# Nanobody mutations against a Gracilibacteria NADH dehydrogenase

The target was NADH dehydrogenase from an unclassified Candidatus Gracilibacteria organism, possibly a single domain of the protein.

Target sequence: MQKIIKVCTGKRCSEKFSGYIIKRLEADKKFYHYDENIKIEPSACMGRCENGPNVNFDDEVIGQQNPIKSSEILRKKIEEWKKSN

Starting nanobody, numbered sequentially along the chain: QVQLQESGGGLVQPGGSLRLSCAASGSTSSIDLMGWYRQVPGKERELVATINDGGNTAFADSARGRFTISRGNAKNTVYLQMNNLKPEDTAVYYCWSFVVGEPNPYTWGQGTQVTVSS

All structures and binding outcomes described here were computed predictions, and none was measured experimentally.

## The nanobody's binding loops

The first design changed Asp32 to Ile in CDR1, Asp53 to Tyr in CDR2, and Phe98 to Trp and Pro103 to Tyr in CDR3, and was expected to be a weaker binder than the starting nanobody. Neither molecule could be placed reliably on the target, so contacts could not explain the loss.

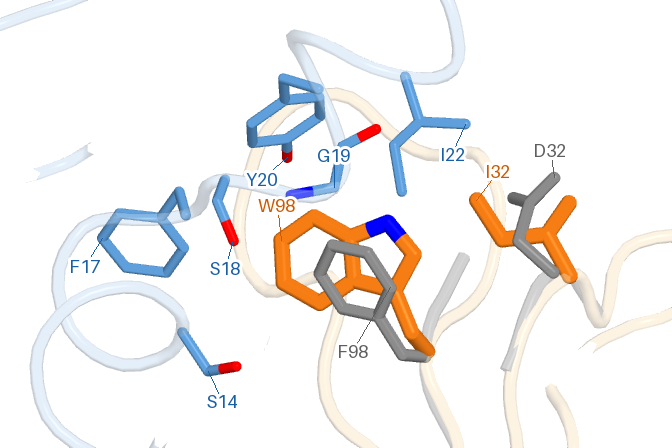
Binder Phe98 to Trp and Asp32 to Ile near target Phe17, Tyr20 and Ile22, with the old binder laid onto the new pose, old side chains gray, new ones orange and target residues blue. In every panel, a dashed line is a polar contact in that particular model; only those that persist from model to model count as bonds in the text.

Mutating Val100 to Glu in CDR3 also gave an expected weaker binder. A small hydrophobic side chain had become charged, but with no dependable pose its surroundings were unknown.

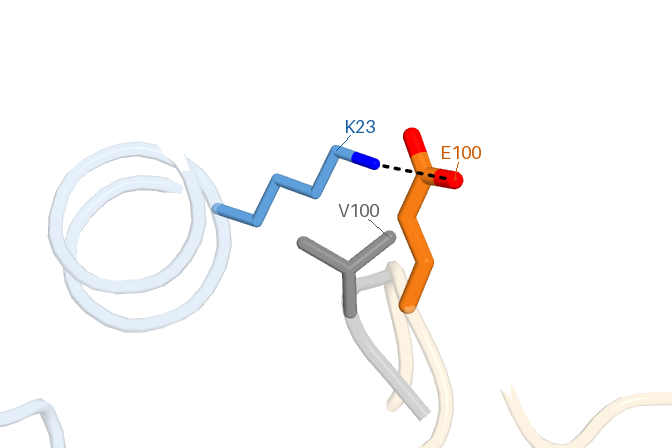
Binder Val100 to Glu beside target Lys23, with the old binder laid onto the new pose.

With Asn56 changed to Ile in CDR2, the nanobody was predicted to bind more weakly. Replacing the polar amide with a branched hydrocarbon left its placement uncertain.

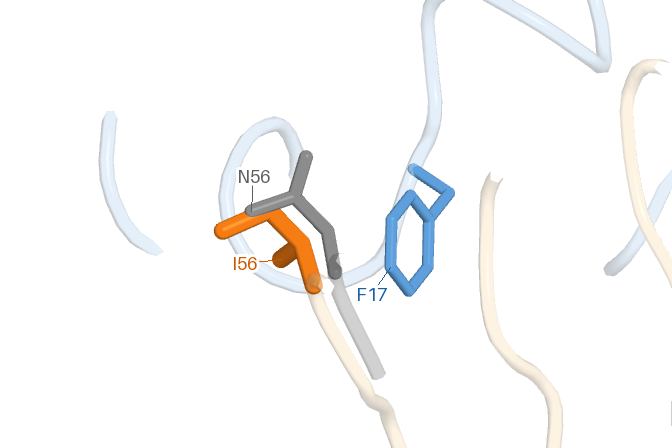
Binder Asn56 to Ile beside target Phe17.

Asp32 to Val, in CDR1, lowered the expected affinity too. It removed a negative charge without producing a credible complex.

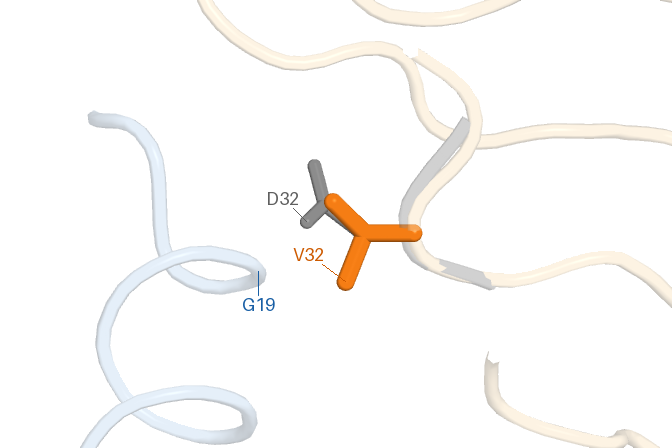
Binder Asp32 to Val near target Gly19, with the old binder laid onto the new pose.

The next design combined Leu33 to Ile in CDR1, Asn56 to Met and Thr57 to Arg in CDR2, and Pro105 to Trp in CDR3, and was expected to be a weaker binder. Its pose was unresolved, and no single mutation could be blamed.

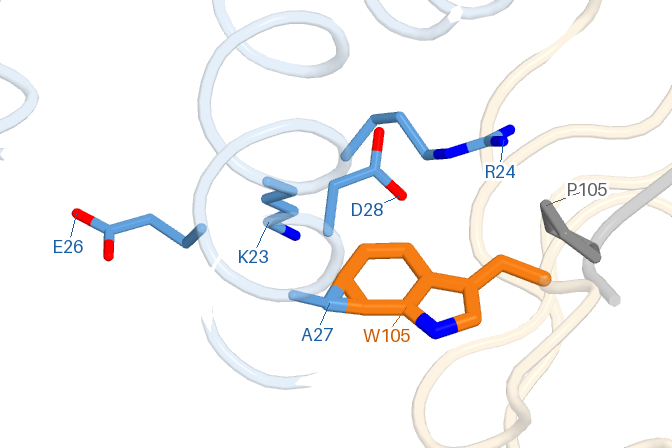
Binder Pro105 to Trp near target Lys23, Arg24, Glu26, Ala27 and Asp28.

Asn52 to Ser in CDR2, together with Phe98 to Pro, Val100 to Pro and Gly101 to Ser in CDR3, likewise weakened predicted binding. Proline restricts the backbone and cannot donate a backbone hydrogen bond, which may have hindered CDR3, although no trustworthy pose supported this.

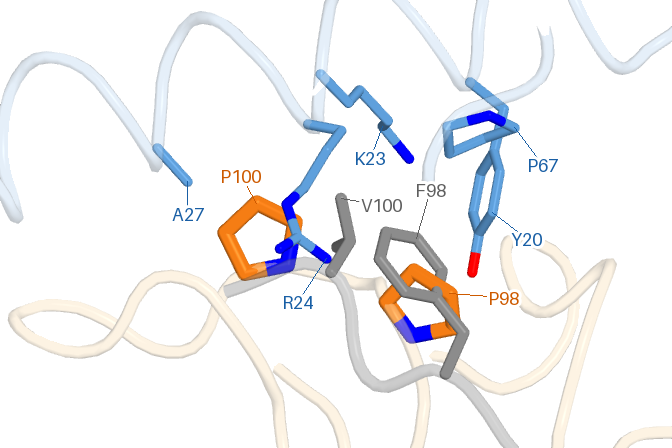
Binder Val100 to Pro and Phe98 to Pro near target Tyr20, Lys23, Arg24, Ala27 and Pro67.

After Thr57 was changed to Lys in CDR2, expected binding was about the same. The added positive charge did not settle the pose, and the mutation was not kept.

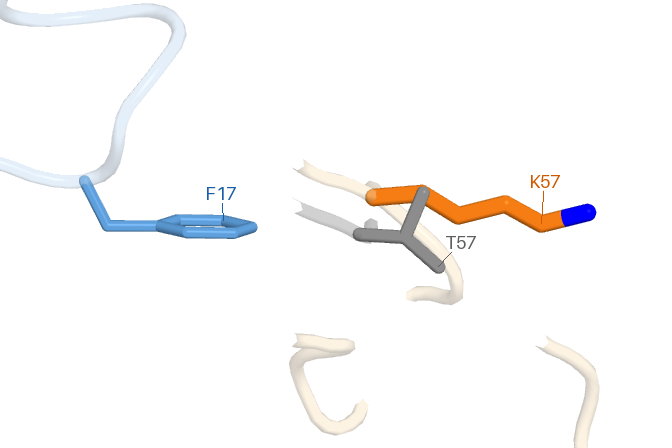
Binder Thr57 to Lys near target Phe17.

A design carrying Leu33 to Phe in CDR1, Ala58 to Glu in CDR2, and Phe98 to Tyr and Glu102 to His in CDR3 was expected to be a weaker binder. Again there were no reliable contacts to interpret.

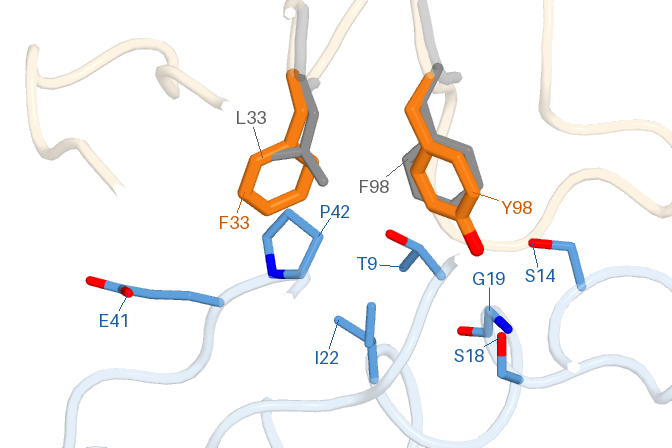
Binder Phe98 to Tyr and Leu33 to Phe near target Ser14, Ser18, Ile22 and Pro42, with the old binder laid onto the new pose.

Leu33 to Phe alone also reduced the predicted affinity. The aromatic ring was thus unfavorable by itself, though the uncertain placement did not reveal why.

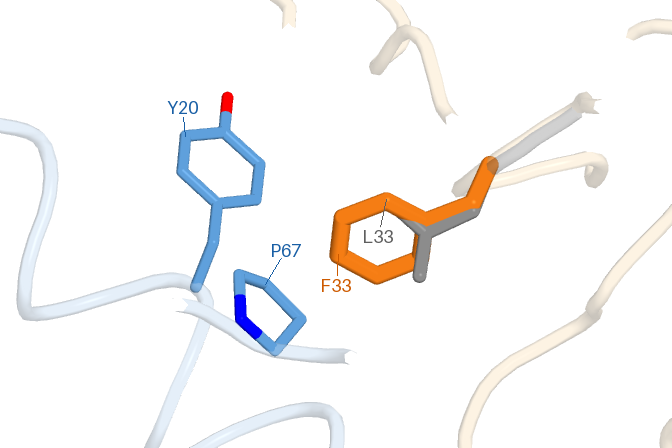
Binder Leu33 to Phe near target Tyr20 and Pro67, with the old binder laid onto the new pose.

Changing Asp32 to Glu, which lengthened the side chain but kept its charge, yielded an expected weaker binder. No clear binding mode emerged, and the starting nanobody remained the best design so far.

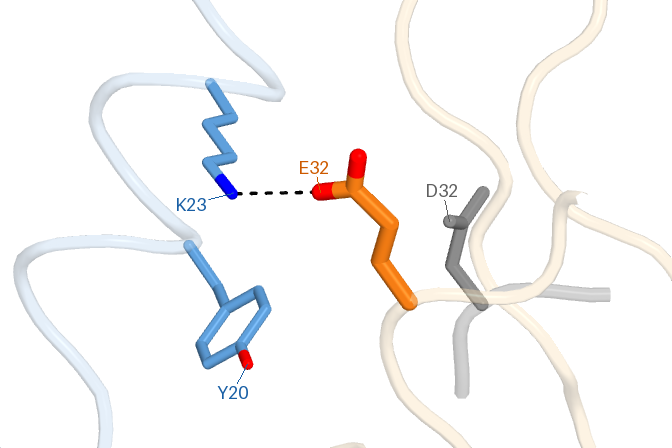
Binder Asp32 to Glu near target Tyr20 and Lys23.

## CDR3 and the target's helices

With Tyr106 mutated to Thr in CDR3, the nanobody was expected to be a far stronger binder. A well-defined pose appeared, in which Thr106 rested against Ile68 on a target helix. Threonine offers a methyl group to such a hydrophobic neighbor while taking up much less room than tyrosine. The larger ring may have obstructed this approach, although there was no reliable earlier pose for comparison. This became the best design so far.

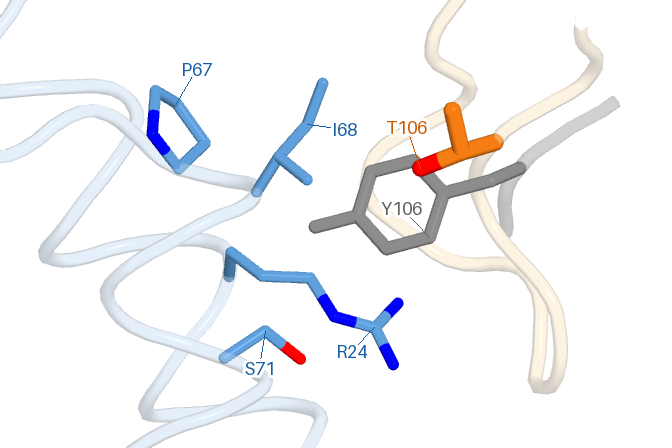
Binder Tyr106 to Thr near target Arg24, Pro67, Ile68 and Ser71.

On that background, Gly101 to Met in CDR3 gave an expected stronger binder and was carried forward. Gly101 had only grazed target Arg24 and Phe31, whereas Met101 lay against the helical residue Ala27. The backbone of binder Pro103 also gained a hydrogen bond to target Arg24. Methionine's flexible, nonpolar chain probably covered surface that the small alanine left accessible, and replacing glycine may also have steadied the loop.

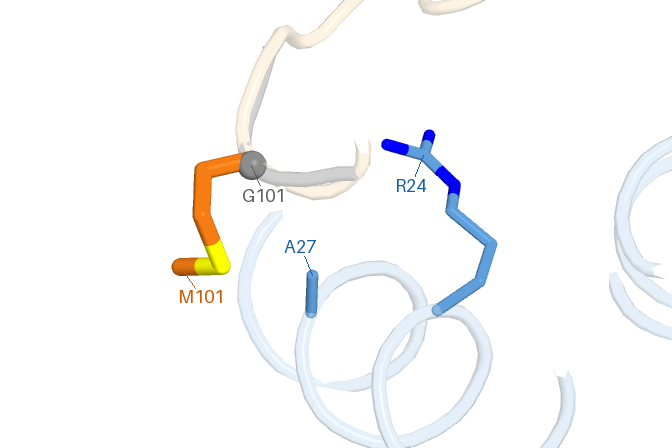
Binder Gly101 to Met near target Arg24 and Ala27.

## Loop contacts around target Phe17, Tyr20 and Phe31

The following design changed Asn52 to Asp, Asp53 to Arg and Asn56 to Arg in CDR2, and Pro103 to Arg in CDR3, and was expected to be a stronger binder. Like the asparagine before it, Asp52 sat against target Phe17 and Tyr20 and hydrogen-bonded to Tyr20. Arg56 preserved the contact with Phe17, while position 53 had no consistent partner before or after.

Binder Arg103 kept proline's backbone hydrogen bond to target Arg24 and its contact with Phe31, and added a hydrogen bond to the Phe31 backbone. Arginine can lie along an aromatic ring while donating hydrogen bonds from its tip, making this a plausible source of the gain. The mutations were not tested separately, however, so none could be given the credit. All four entered the best design so far.

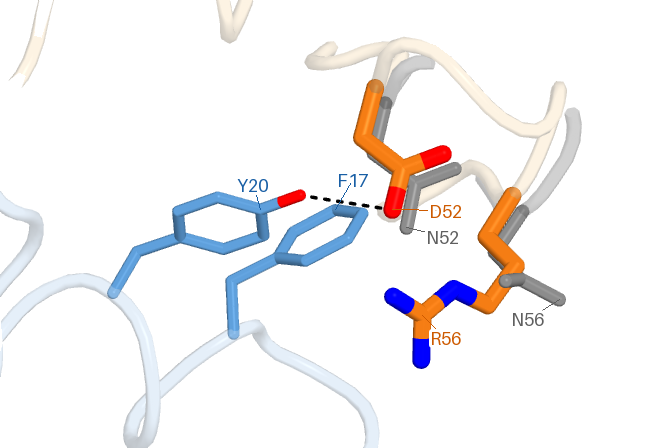
Binder Asn52 to Asp and Asn56 to Arg near target Phe17 and Tyr20.

## The surface around target Tyr20, Arg24 and Pro67

Mutating Phe98 to Val in CDR3 produced an expected far weaker binder. The phenyl ring had bridged target Arg24, Pro67 and Ile68, but valine reached only Ile68. Elsewhere, binder Leu47, Ala58 and Trp96 lost their contacts with target Asn66, Lys16 and Ile68, respectively. Binder Asp32, Met101 and Pro105 gained contacts with target Tyr20, Lys23 and Ile68, which did not compensate. The shorter side chain apparently left this site underfilled and allowed the nanobody to shift.

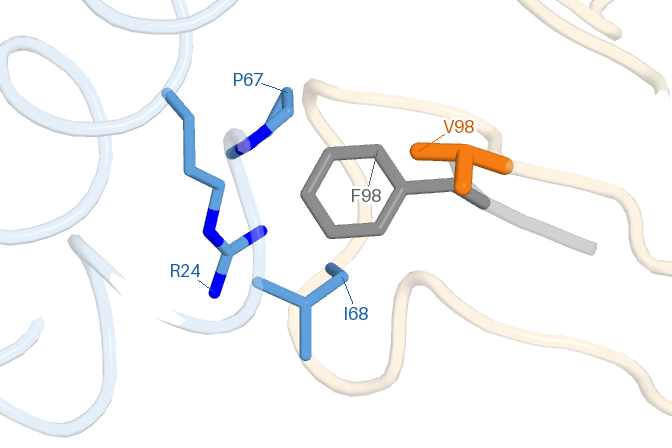
Binder Phe98 to Val near target Arg24, Pro67 and Ile68.

Leu33 to Val in CDR1 also made the predicted binding far weaker. Valine still touched target Tyr20, and neighboring Asp32 moved against that ring. However, binder Leu47 parted from target Asn66, Ala58 from Lys16, and Phe98 from Ile68. Since the larger phenylalanine had also fared worse in the starting nanobody, leucine's particular length and shape may have suited this position.

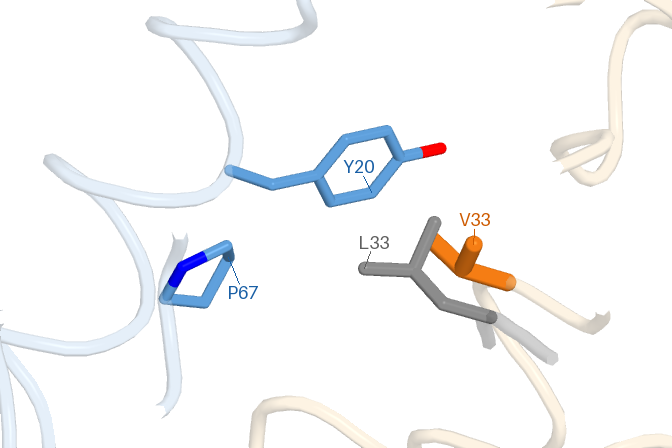
Binder Leu33 to Val near target Tyr20 and Pro67.

When Glu102 was changed to Leu in CDR3, the design was expected to be an about equally strong binder. Both residues hydrogen-bonded to target Arg24 through their backbone, which probably explained why exchanging an acid for a hydrocarbon mattered so little. Glu102 was retained.

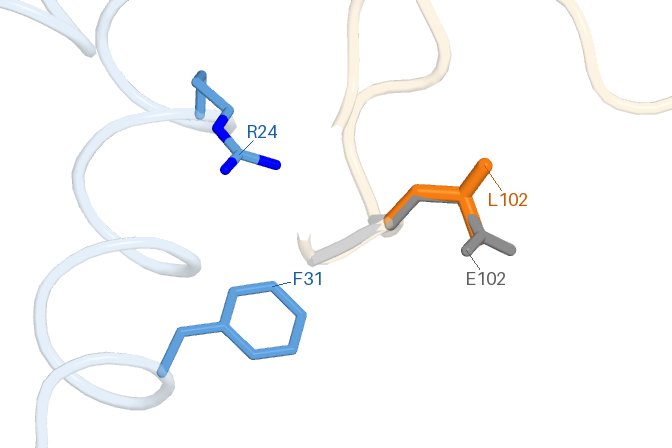
Binder Glu102 to Leu near target Arg24 and Phe31.

Phe98 to Tyr gave an expected far weaker binder. The ring still contacted target Arg24, Pro67 and Ile68, but binder Ala58 lost target Lys16 and Thr106 lost Ile68. The added hydroxyl may have been too bulky or too polar for the site, nudging the nanobody out of position. Together with the valine result, this suggested a close fit around phenylalanine.

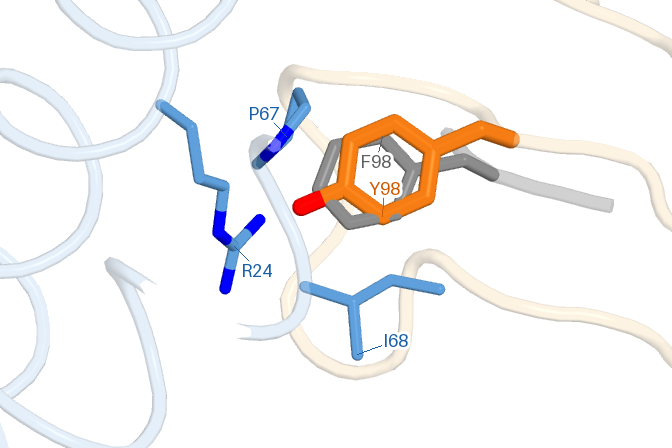
Binder Phe98 to Tyr near target Arg24, Pro67 and Ile68.

Asp32 to Gly and Leu33 to Pro in CDR1, combined with Glu102 to His and Arg103 to Lys in CDR3, resulted in an expected far weaker binder. Previously, Asp32 had brushed target Tyr20 and Leu33 had rested on it, while Glu102 and Arg103 bonded to Arg24 and Arg103 also engaged Phe31. The variant could no longer be placed with confidence. Adjacent glycine and proline may have distorted CDR1, but the individual effects could not be separated.

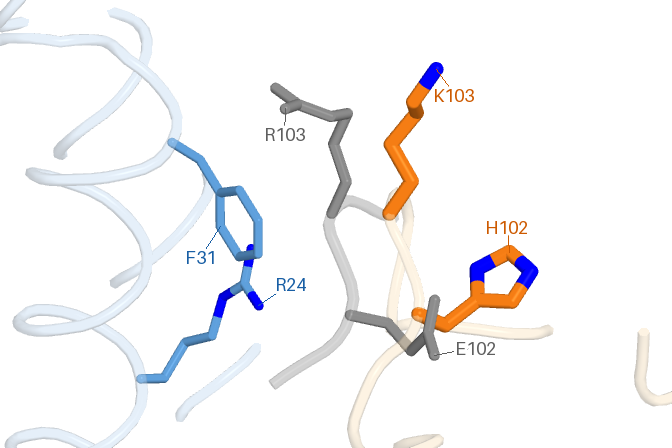
Binder Arg103 to Lys and Glu102 to His near target Arg24 and Phe31, with the variant laid onto the earlier design's pose.

## The assembled interface

The best design overall carried Asn52 to Asp, Asp53 to Arg, Asn56 to Arg, Gly101 to Met, Pro103 to Arg and Tyr106 to Thr. It was expected to be a far stronger binder than the starting nanobody, and its interface was modelled with confidence.

Its sequence: QVQLQESGGGLVQPGGSLRLSCAASGSTSSIDLMGWYRQVPGKERELVATIDRGGRTAFADSARGRFTISRGNAKNTVYLQMNNLKPEDTAVYYCWSFVVMERNPTTWGQGTQVTVSS

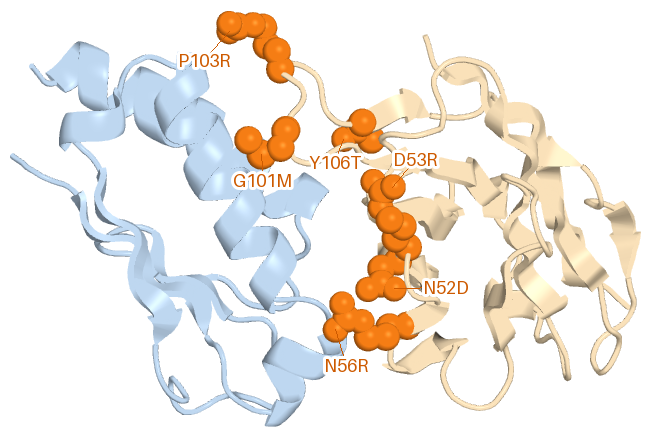
The whole complex, with the target pale blue, the binder pale orange and side chains that differ from the start shown as orange spheres.

The predictions favored close nonpolar packing on target Pro67 and Ile68. Binder Phe98 spanned both and reached Arg24, while Trp96, Thr106 and Trp108 surrounded Ile68. The clearest preferences were for phenylalanine at 98 and compact threonine over tyrosine at 106.

Along the target helix running from Tyr20 to Phe31, the models favored leucine at binder position 33 against Tyr20 and methionine at 101 against Ala27. Val100 covered Tyr20 and Lys23, and Pro105 lay on Arg24. The binder backbone at 100, 102 and 103 hydrogen-bonded to Arg24, with position 102 accepting either glutamate or leucine.

Target Phe17 was covered by binder Thr50, Asp52, Arg56 and Ala58. A hydrogen-bonding side chain at 52 suited Tyr20, and arginine at 103 suited Phe31, though the mutations there were favored only as part of a group. In the framework, Tyr37 and Leu47 met target Asn66, and Asp61 formed a salt bridge with Lys16. Binder Arg64 placed a like charge near that lysine, an untested possible liability.

The predictions argued against shrinking Leu33 or Phe98, adding a hydroxyl to Phe98, or keeping a bulky tyrosine at 106. With less structural support, they also disfavored phenylalanine at 33, glutamate at 100, isoleucine at 56, valine or glutamate at 32, and combinations that introduced proline into CDR1 or CDR3.